The target is the dUTP diphosphatase of Desulfosporosinus.

Target sequence: MLEIDLPIKLPDSSLGFPFNKRPGQDAGYDLLSLTDKILWPFQKIKIPVNIQAIIPRGYFGRVTGRSGLSSQGIFIIPGTVDSGYTGIWQAITINLSFWPKRVKAGDRIAQMIMIPFAKVNFIPVDELPSTDRGDKGFMSSGV

Starting binder: ESAIDRIMEQLAGSSPEVQELLRLSRKVREHYLNLSLYRAGPDGLTVPPVAGPEAEAEVEAAVRRMRRILRRLLRRAQ

This is the structural model for those sequences.
């Protein structure tokens, strides 16, 4: 399992760190709301969460929703946090229900996943080798 | 609770405003629930990749219309 050190700052030191319930099994770490908010029906707002970080190069942070909140009609628009971003992270949140929803400071409203990525060096070739899968999915014109 | 949603569906046949509210809600839900299936954006903290700026403007207008209708219906119930 890949392991990294993530330098972080907590904008509210009285709130906890990002939390992972099953270390080594769950990829997501819960993020805590910094503010009290009422999300009116179908309202979209940015909710600041309790983390600033120096993400190492070769990684990005994925901010996404938690399954329990989506079943209540609270949707988090997925976000990408680049390694150069040191500001307070945001959860772009929308209430997709007809009922007002309350978020309290300290609520676990989103999760973060640290994702490695590769630098790609493109090497052009004249032909591609034959494979079992080849271009079978794209051989039909569909007309 | 989902009581409001069930009441709105039961009233849809008798109220053009409730019918419009439900139509708009489906449009907004489809837009945002499909968003996560396609991609992260190229340049930032959020990605609405499925639709362009026209679709986003239509959704924002739909939300404003829905809130106006909902406010009116709630005011009448008082």
């Amino acid at each position: 399992m890949l392991e990294i050190d993530l330098p972080i700052k907590l904008p509210d030191s009285s709130l906890g760190f990002p939390f992972n319930k099953r270390p080594g099994q769950d990829a997501g770490y819960d993020l805590l709301s910094l503010t009290d908010k009422i999300l009116w029906p179908f309202q979209k707002i940015k909710i600041p969460v309790n983390i600033q970080a120096i993400i190492p190069r070769g990684y990005f942070g994925r901010v996404t929703g938690r399954s329990g909140l989506s079943s209540q009609g609270i949707f988090i628009i997925p976000g990408t946090v680049d390694s150069g971003y040191t500001g307070i992270w945001q959860a772009i949140t929308i209430n997709l229900s007809f009922w007002p929803k309350r978020v309290k400071a300290g609520d676990r409203i989103a999760q973060m996943i640290m994702i490695p990525f590769a630098k790609v060096n493109f090497i052009p070739v004249d032909e591609l080798p034959s494979t079992d899968r080849g271009d079978k999915g794209f051989m039909s014109s569909g007309v | 609770e989902s009581a409001i949603d069930r009441i709105m569906e039961q009233l849809a046949g008798s109220s053009p405003e409730v019918q419009e509210l439900l139509r708009l809600s489906r449009k907004v839900r489809e837009h945002y629930l499909n968003l996560s299936l396609y991609r992260a954006g190229p340049d930032g903290l959020t990605v609405p990749p499925v639709a362009g700026p026209e679709a986003e403007a239509e959704v924002e207008a739909a939300v404003r219309r829905m809130r106006r209708i909902l406010r009116r219906l709630l005011r009448r119930a008082q």

Every structure and binding outcome here is computed, and none has been measured.

## Mutant 1: I4F/S36Y

The binder's I4, in helix 1, touches the target's W99, and its S36, in helix 2, touches P78. What happens when both become aromatic?

Predicted binding is about the same, so the starting design remains the parent. The binder shifts, F4 reaches the target's F98 as well as W99, and Y36 still meets P78. The added bulk seems to offer no net benefit.

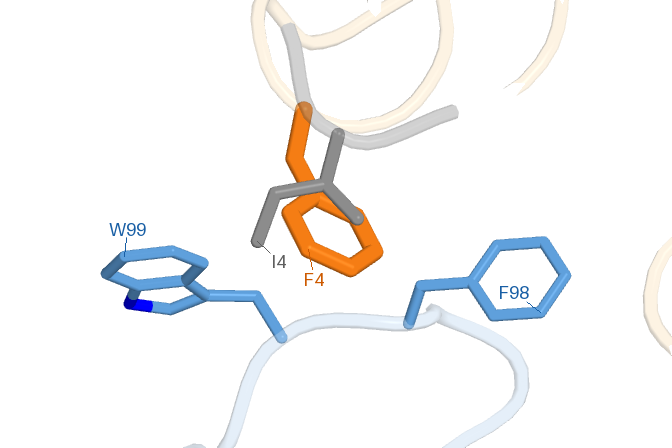
I4F beside the target's F98 and W99, with the old side chain gray, the new one orange and target residues blue. Each close-up shows one of several predicted models, with close polar atoms joined by dashes; the discussion ignores those that don't recur across predictions.

## Mutant 2: R39A/A40M

In the binder's loop, R39 has no lasting contact and A40 only brushes the target's T80. How does R39A/A40M fare?

It is predicted to bind more tightly and becomes the parent. A39 grazes T80, while M40 forms backbone hydrogen bonds with the target's T80 and D82 and nestles against V81, Y85, W89 and Q90. Methionine plausibly anchors the loop on this largely hydrophobic patch, though losing the arginine may also matter.

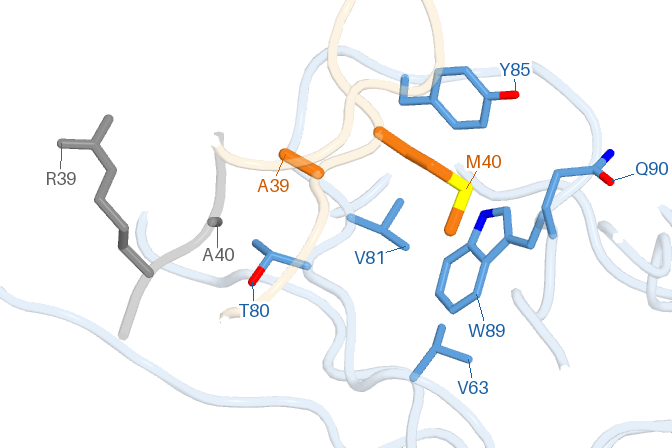
R39A/A40M near the target's T80, V81, Y85 and W89, with the old binder overlaid on the new pose.

## Mutant 3: L33Y/L70M

The binder's L33, in helix 2, rests on the target's F75 and L96, and L70, in helix 3, on P41 and F98. What follows from replacing both leucines?

The prediction hardly moves, and the parent stays. M70 keeps the same partners, while Y33 moves to the target's L69 as the binder repositions. Contacts gained elsewhere with F75 and F98 may offset those lost with K44, I77 and L96.

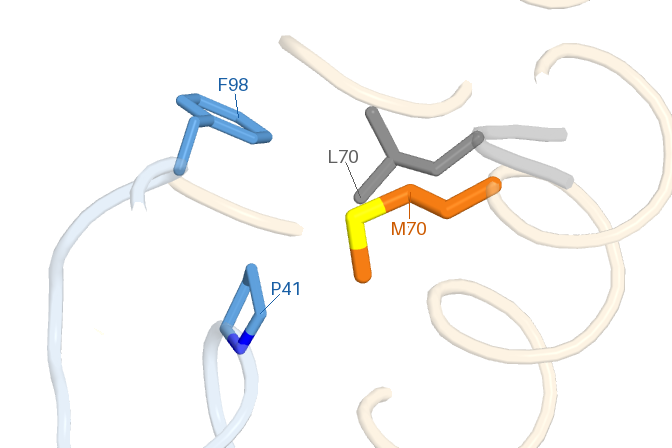
L70M beside the target's P41 and F98.

## Mutant 4: R29K/L45K

The binder's R29, in helix 2, touches the target's F42 and L96 and hydrogen-bonds to the L96 backbone. Loop residue L45 meets the target's K46, Q90 and I92. What do lysines do here?

The predicted effect is negative, and both changes are dropped. No reliable binding arrangement emerges. Lysine may fail to reproduce arginine's hydrogen bond, and at position 45 it puts a charge where leucine covered nonpolar surface.

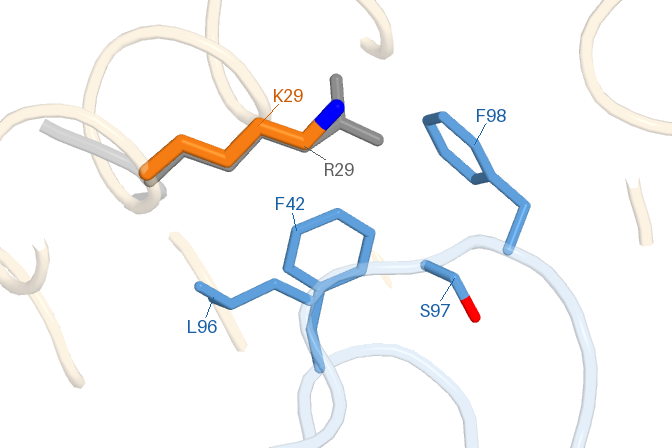
R29K with the target's F42, L96, S97 and F98.

## Mutant 5: D5Y/G44A

The binder's D5, in helix 1, grazes the target's F98, and loop residue G44 grazes Y85. Does enlarging them matter?

This mutant comes out behind in the prediction and is set aside. Y5 does lie against F98, but A44 has no stable partner, and the binder moves, separating its R29 from the target's F42 and L96. The new contacts apparently fail to repay those losses.

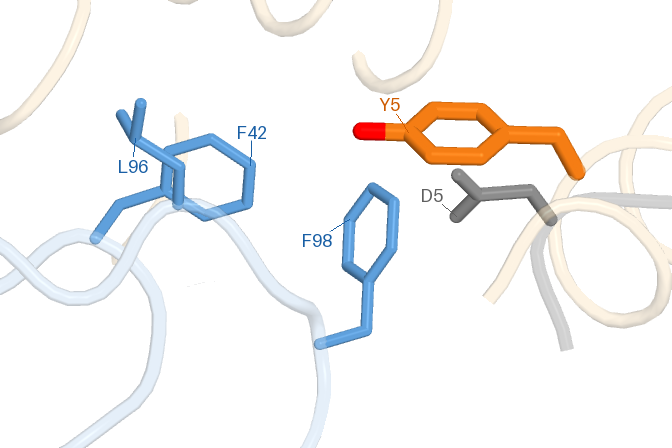
D5Y with the target's F42, L96 and F98.

## Mutant 6: L21N/R29K

In the binder's helix 2, L21 rests on the target's F98, while R29 contacts F42 and L96. What is the effect of L21N/R29K?

It is predicted to bind far more weakly, with no dependable placement, so the parent stands. Polar asparagine is probably a poor partner for a phenyl ring. Mutant 4 also contains R29K, which makes that change suspect, but neither mutant isolates it.

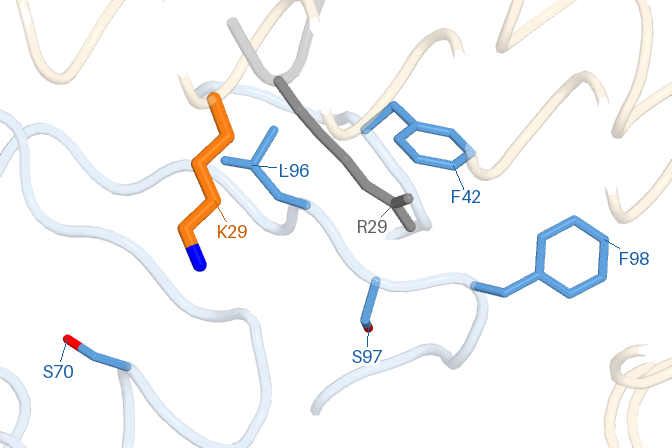
R29K amid the target's F42, S70, L96, S97 and F98.

## Mutant 7: Y32L/V63L

The binder's Y32, in helix 2, touches the target's K44 and I94, and V63, in helix 3, touches F42. How do leucines compare?

The pair is computed to be favorable and is carried forward. L32 settles against the target's F75 and I77, while L63 spans F42, K44 and I94. The longer side chain at 63 takes over the tyrosine's former partners, suggesting that the changes work together to cover this hydrophobic face.

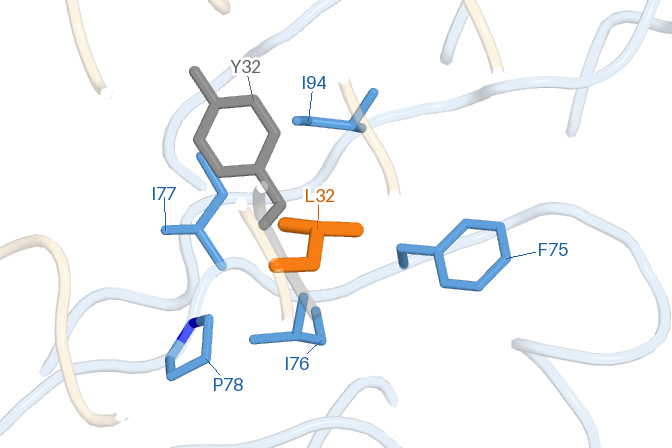
Y32L near the target's F75, I77 and I94, with the old binder overlaid on the new pose.

## Mutant 8: L37A/Y38R

In the binder's loop, L37 touches the target's I77 and pairs backbones with P78. Y38 contacts I77, P78, G79 and I92, with hydrogen bonds to the T80 and Q90 backbones. What does L37A/Y38R do?

The predicted effect is strongly negative, and the parent is kept. Neither new residue holds on to the target, and the binder's M40 loses D82, Y85 and W89. Removing both hydrophobic side chains probably unseats this stretch of loop.

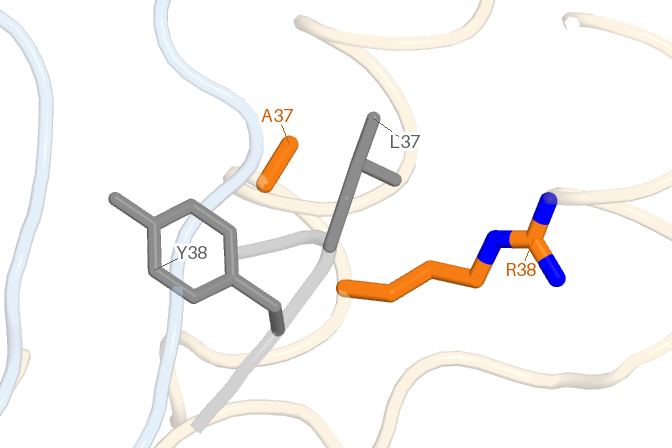
L37A/Y38R, with the old binder overlaid on the new pose.

## Mutant 9: G41E/L70I

The binder's loop residue G41 lightly touches the target's D82 and Y85, while L70 sits against P41, F42 and F98. How does this pair of changes turn out?

It falls far behind in the prediction, cannot be placed with confidence, and is discarded. Glutamate could restrict the loop or repel D82, and isoleucine, branched close to the backbone, may suit helix 3 less well than leucine or methionine.

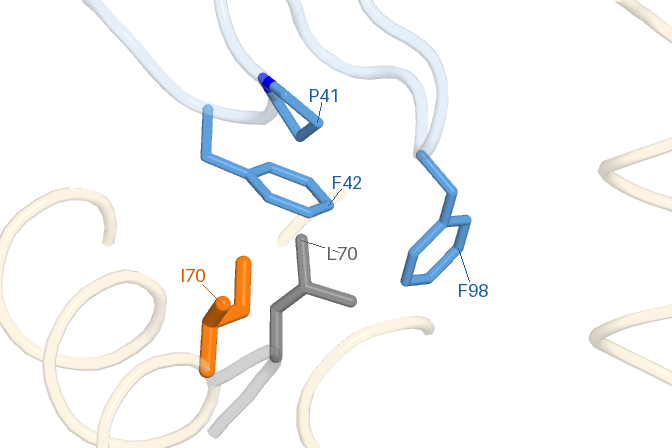
L70I beside the target's P41, F42 and F98.

## Mutant 10: A39P/L63P

The binder's A39 just reaches the target's T80, and L63 covers F42, K44 and I94. What happens with proline at both sites?

The result is computed to be highly unfavorable, leaving the parent in place. The model finds no convincing complex. Proline lacks the backbone NH that a helix needs, so it likely distorts helix 3, and it may also constrain the loop.

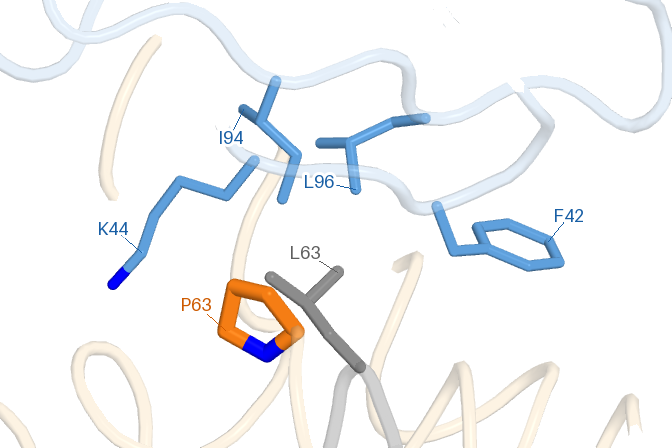
L63P with the target's F42, K44, I94 and L96.

## Mutant 11: S25Q/L63W

The binder's S25, in helix 2, skims the target's L96, and L63 lies on F42, K44 and I94. How do larger side chains fare?

Predicted binding is much weaker, so neither change is kept. No trustworthy pose is available to inspect. Tryptophan may be too bulky for the space that leucine fills, although the glutamine cannot be cleared of blame.

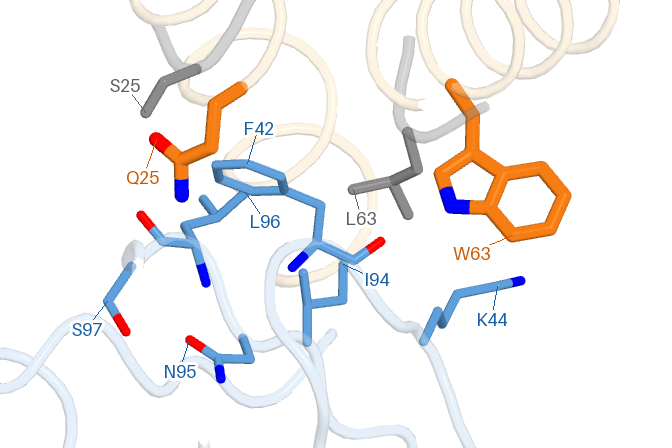
S25Q/L63W overlaid on the parent's pose, near the target's F42, K44, I94 and L96.

## Mutant 12: S36T/L37M

The binder's S36 now hydrogen-bonds to the target's T80, including its backbone, while L37 engages I77 and P78. What comes of these conservative changes?

The predicted effect is essentially neutral, and the parent carries on. T36 only brushes the target's R62 and P78, and M37 makes no persistent contact. The original interactions at these positions therefore seem dispensable.

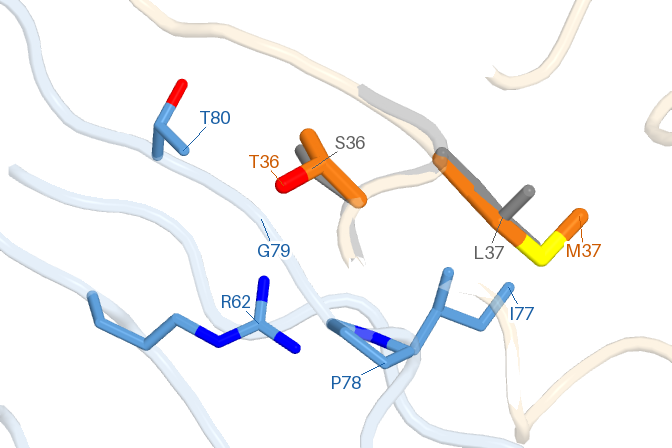
S36T/L37M near the target's R62, I77, P78 and T80.

## Mutant 13: L37I/G41M

The binder's L37 meets the target's I77 and P78, and G41 sits at the edge of D82 and Y85. How does the loop respond to L37I/G41M?

The mutant is predicted to bind much more weakly and is dropped. Neither new residue engages, the binder shifts, and its Y38 loses the target's I77, T80 and I92. Since mutant 12 tolerates losing L37's contacts, the cost may lie in displacing Y38 or giving up glycine's flexibility.

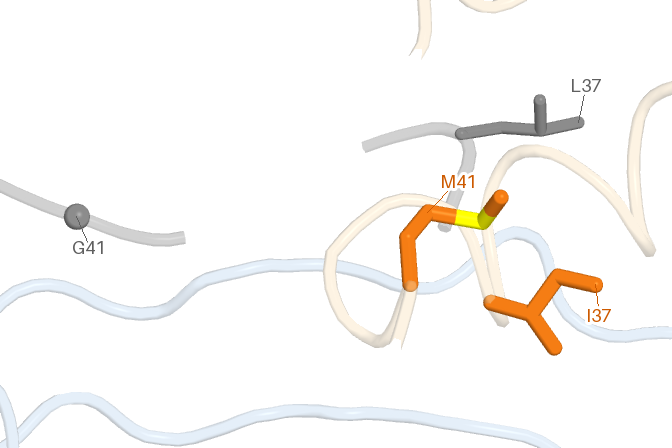
L37I/G41M, with the old binder overlaid on the new pose.

## Mutant 14: R29E/L45Y

In the current parent, R29 touches the target's F75, and L45 touches K46. What does a charge reversal plus an aromatic ring do?

This combination comes out well behind in the prediction, without a credible pose, and goes no further. Glutamate may cover F75 less well than the longer arginine, or tyrosine may fit the loop poorly. Their effects cannot be separated.

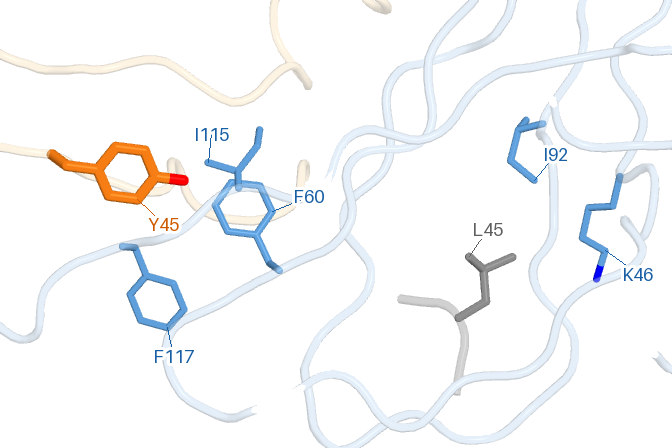
L45Y overlaid on the parent's pose, near the target's K46, F60, I92, I115 and F117.

## Mutant 15: L37W/L63M

The binder's L37 contacts the target's I77 and P78, and L63 contacts F42, K44 and I94. Are other hydrophobic residues equivalent?

The swap is computed to be very unfavorable, so the parent remains. Yet W37 keeps the I77 contact and the backbone bond to P78, and M63 touches the target's F42, Q43, I94 and L96. These contacts do not explain the decline.

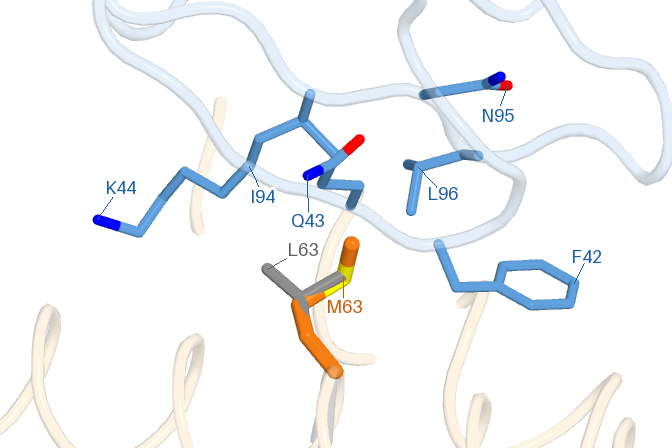
L63M among the target's F42, Q43, K44, I94 and L96.

## Mutant 16: S25R/S36Q

The binder's S25 makes slight contact with the target's L96, and S36 hydrogen-bonds to T80. What do longer polar side chains do?

The mutant is predicted to bind far more tightly and becomes the parent. R25 hydrogen-bonds to the target's L96 backbone and leans on F98. Q36 hydrogen-bonds to S70 and the I76 backbone, bonds to T64 through its own backbone, and touches G65 and P78. The binder resettles, and its L37 and Y38 release I77. Both new side chains probably reach polar partners too distant for serine, though neither is tested alone.

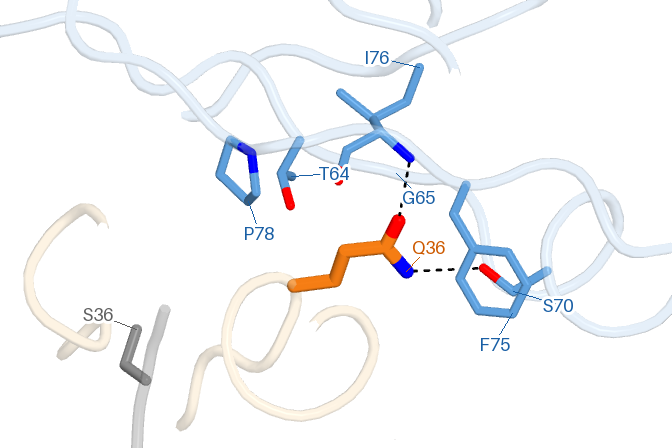
S36Q near the target's T64, G65, S70, I76 and P78, with the old binder overlaid on the new pose.

## Mutant 17: E1D/V28A

The binder's terminal E1 has no regular partner, and V28, in helix 2, touches the target's L96. Does shortening them matter?

Predicted binding is nearly unchanged, and the parent is retained. D1 grazes the target's K101, and A28 still meets L96. The binder's R25 and R29 also come to rest against L96, perhaps compensating for the smaller side chain.

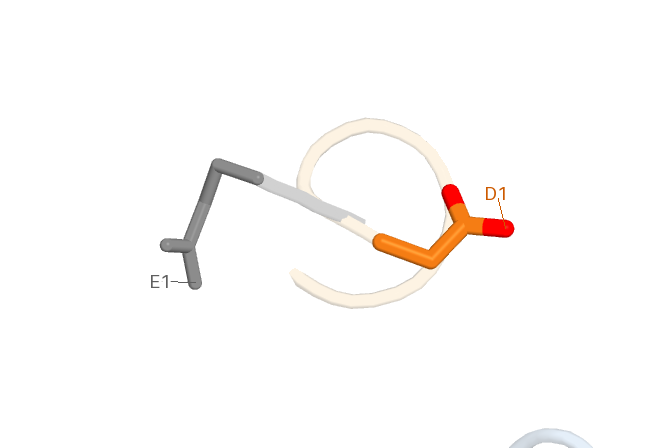
E1D, with the old binder overlaid on the new pose.

## What the predictions favor

The best design is mutant 16, carrying S25R/Y32L/S36Q/R39A/A40M/V63L. It has a confidently modelled interface and is predicted to bind far more tightly than the starting binder.

Final binder: ESAIDRIMEQLAGSSPEVQELLRLRRKVREHLLNLQLYAMGPDGLTVPPVAGPEAEAEVEAALRRMRRILRRLLRRAQ

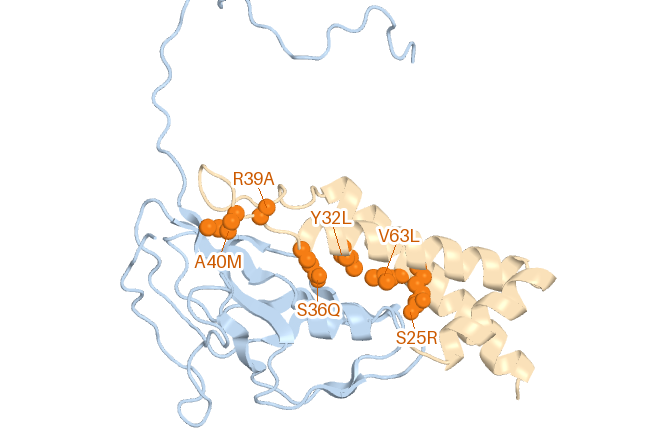
The final complex, with the target pale blue, the binder pale orange and the changed side chains as orange spheres.

The predictions favor hydrophobic cover for the target's exposed nonpolar face. The binder's I4, M8, L21 and L22 gather around F98, L32 and L33 cover F75, and L63, M66 and L70 meet F42. Leucines at 32 and 63 share the target's I94. Long polar side chains suit the edges, with the binder's R25 reaching the L96 backbone and Q36 reaching S70 and the I76 backbone.

In the final pose, the binder's loop residues Y38 and L45 lie on the target's A27 and I113, which suggests keeping large, mostly nonpolar side chains there. M40 no longer shows its earlier contacts.

Although every change was tested in a pair, the predictions argue for keeping the binder's R29 and G41, and against a polar residue at 21, a charge at 38 or 45, and proline, tryptophan or methionine at 63.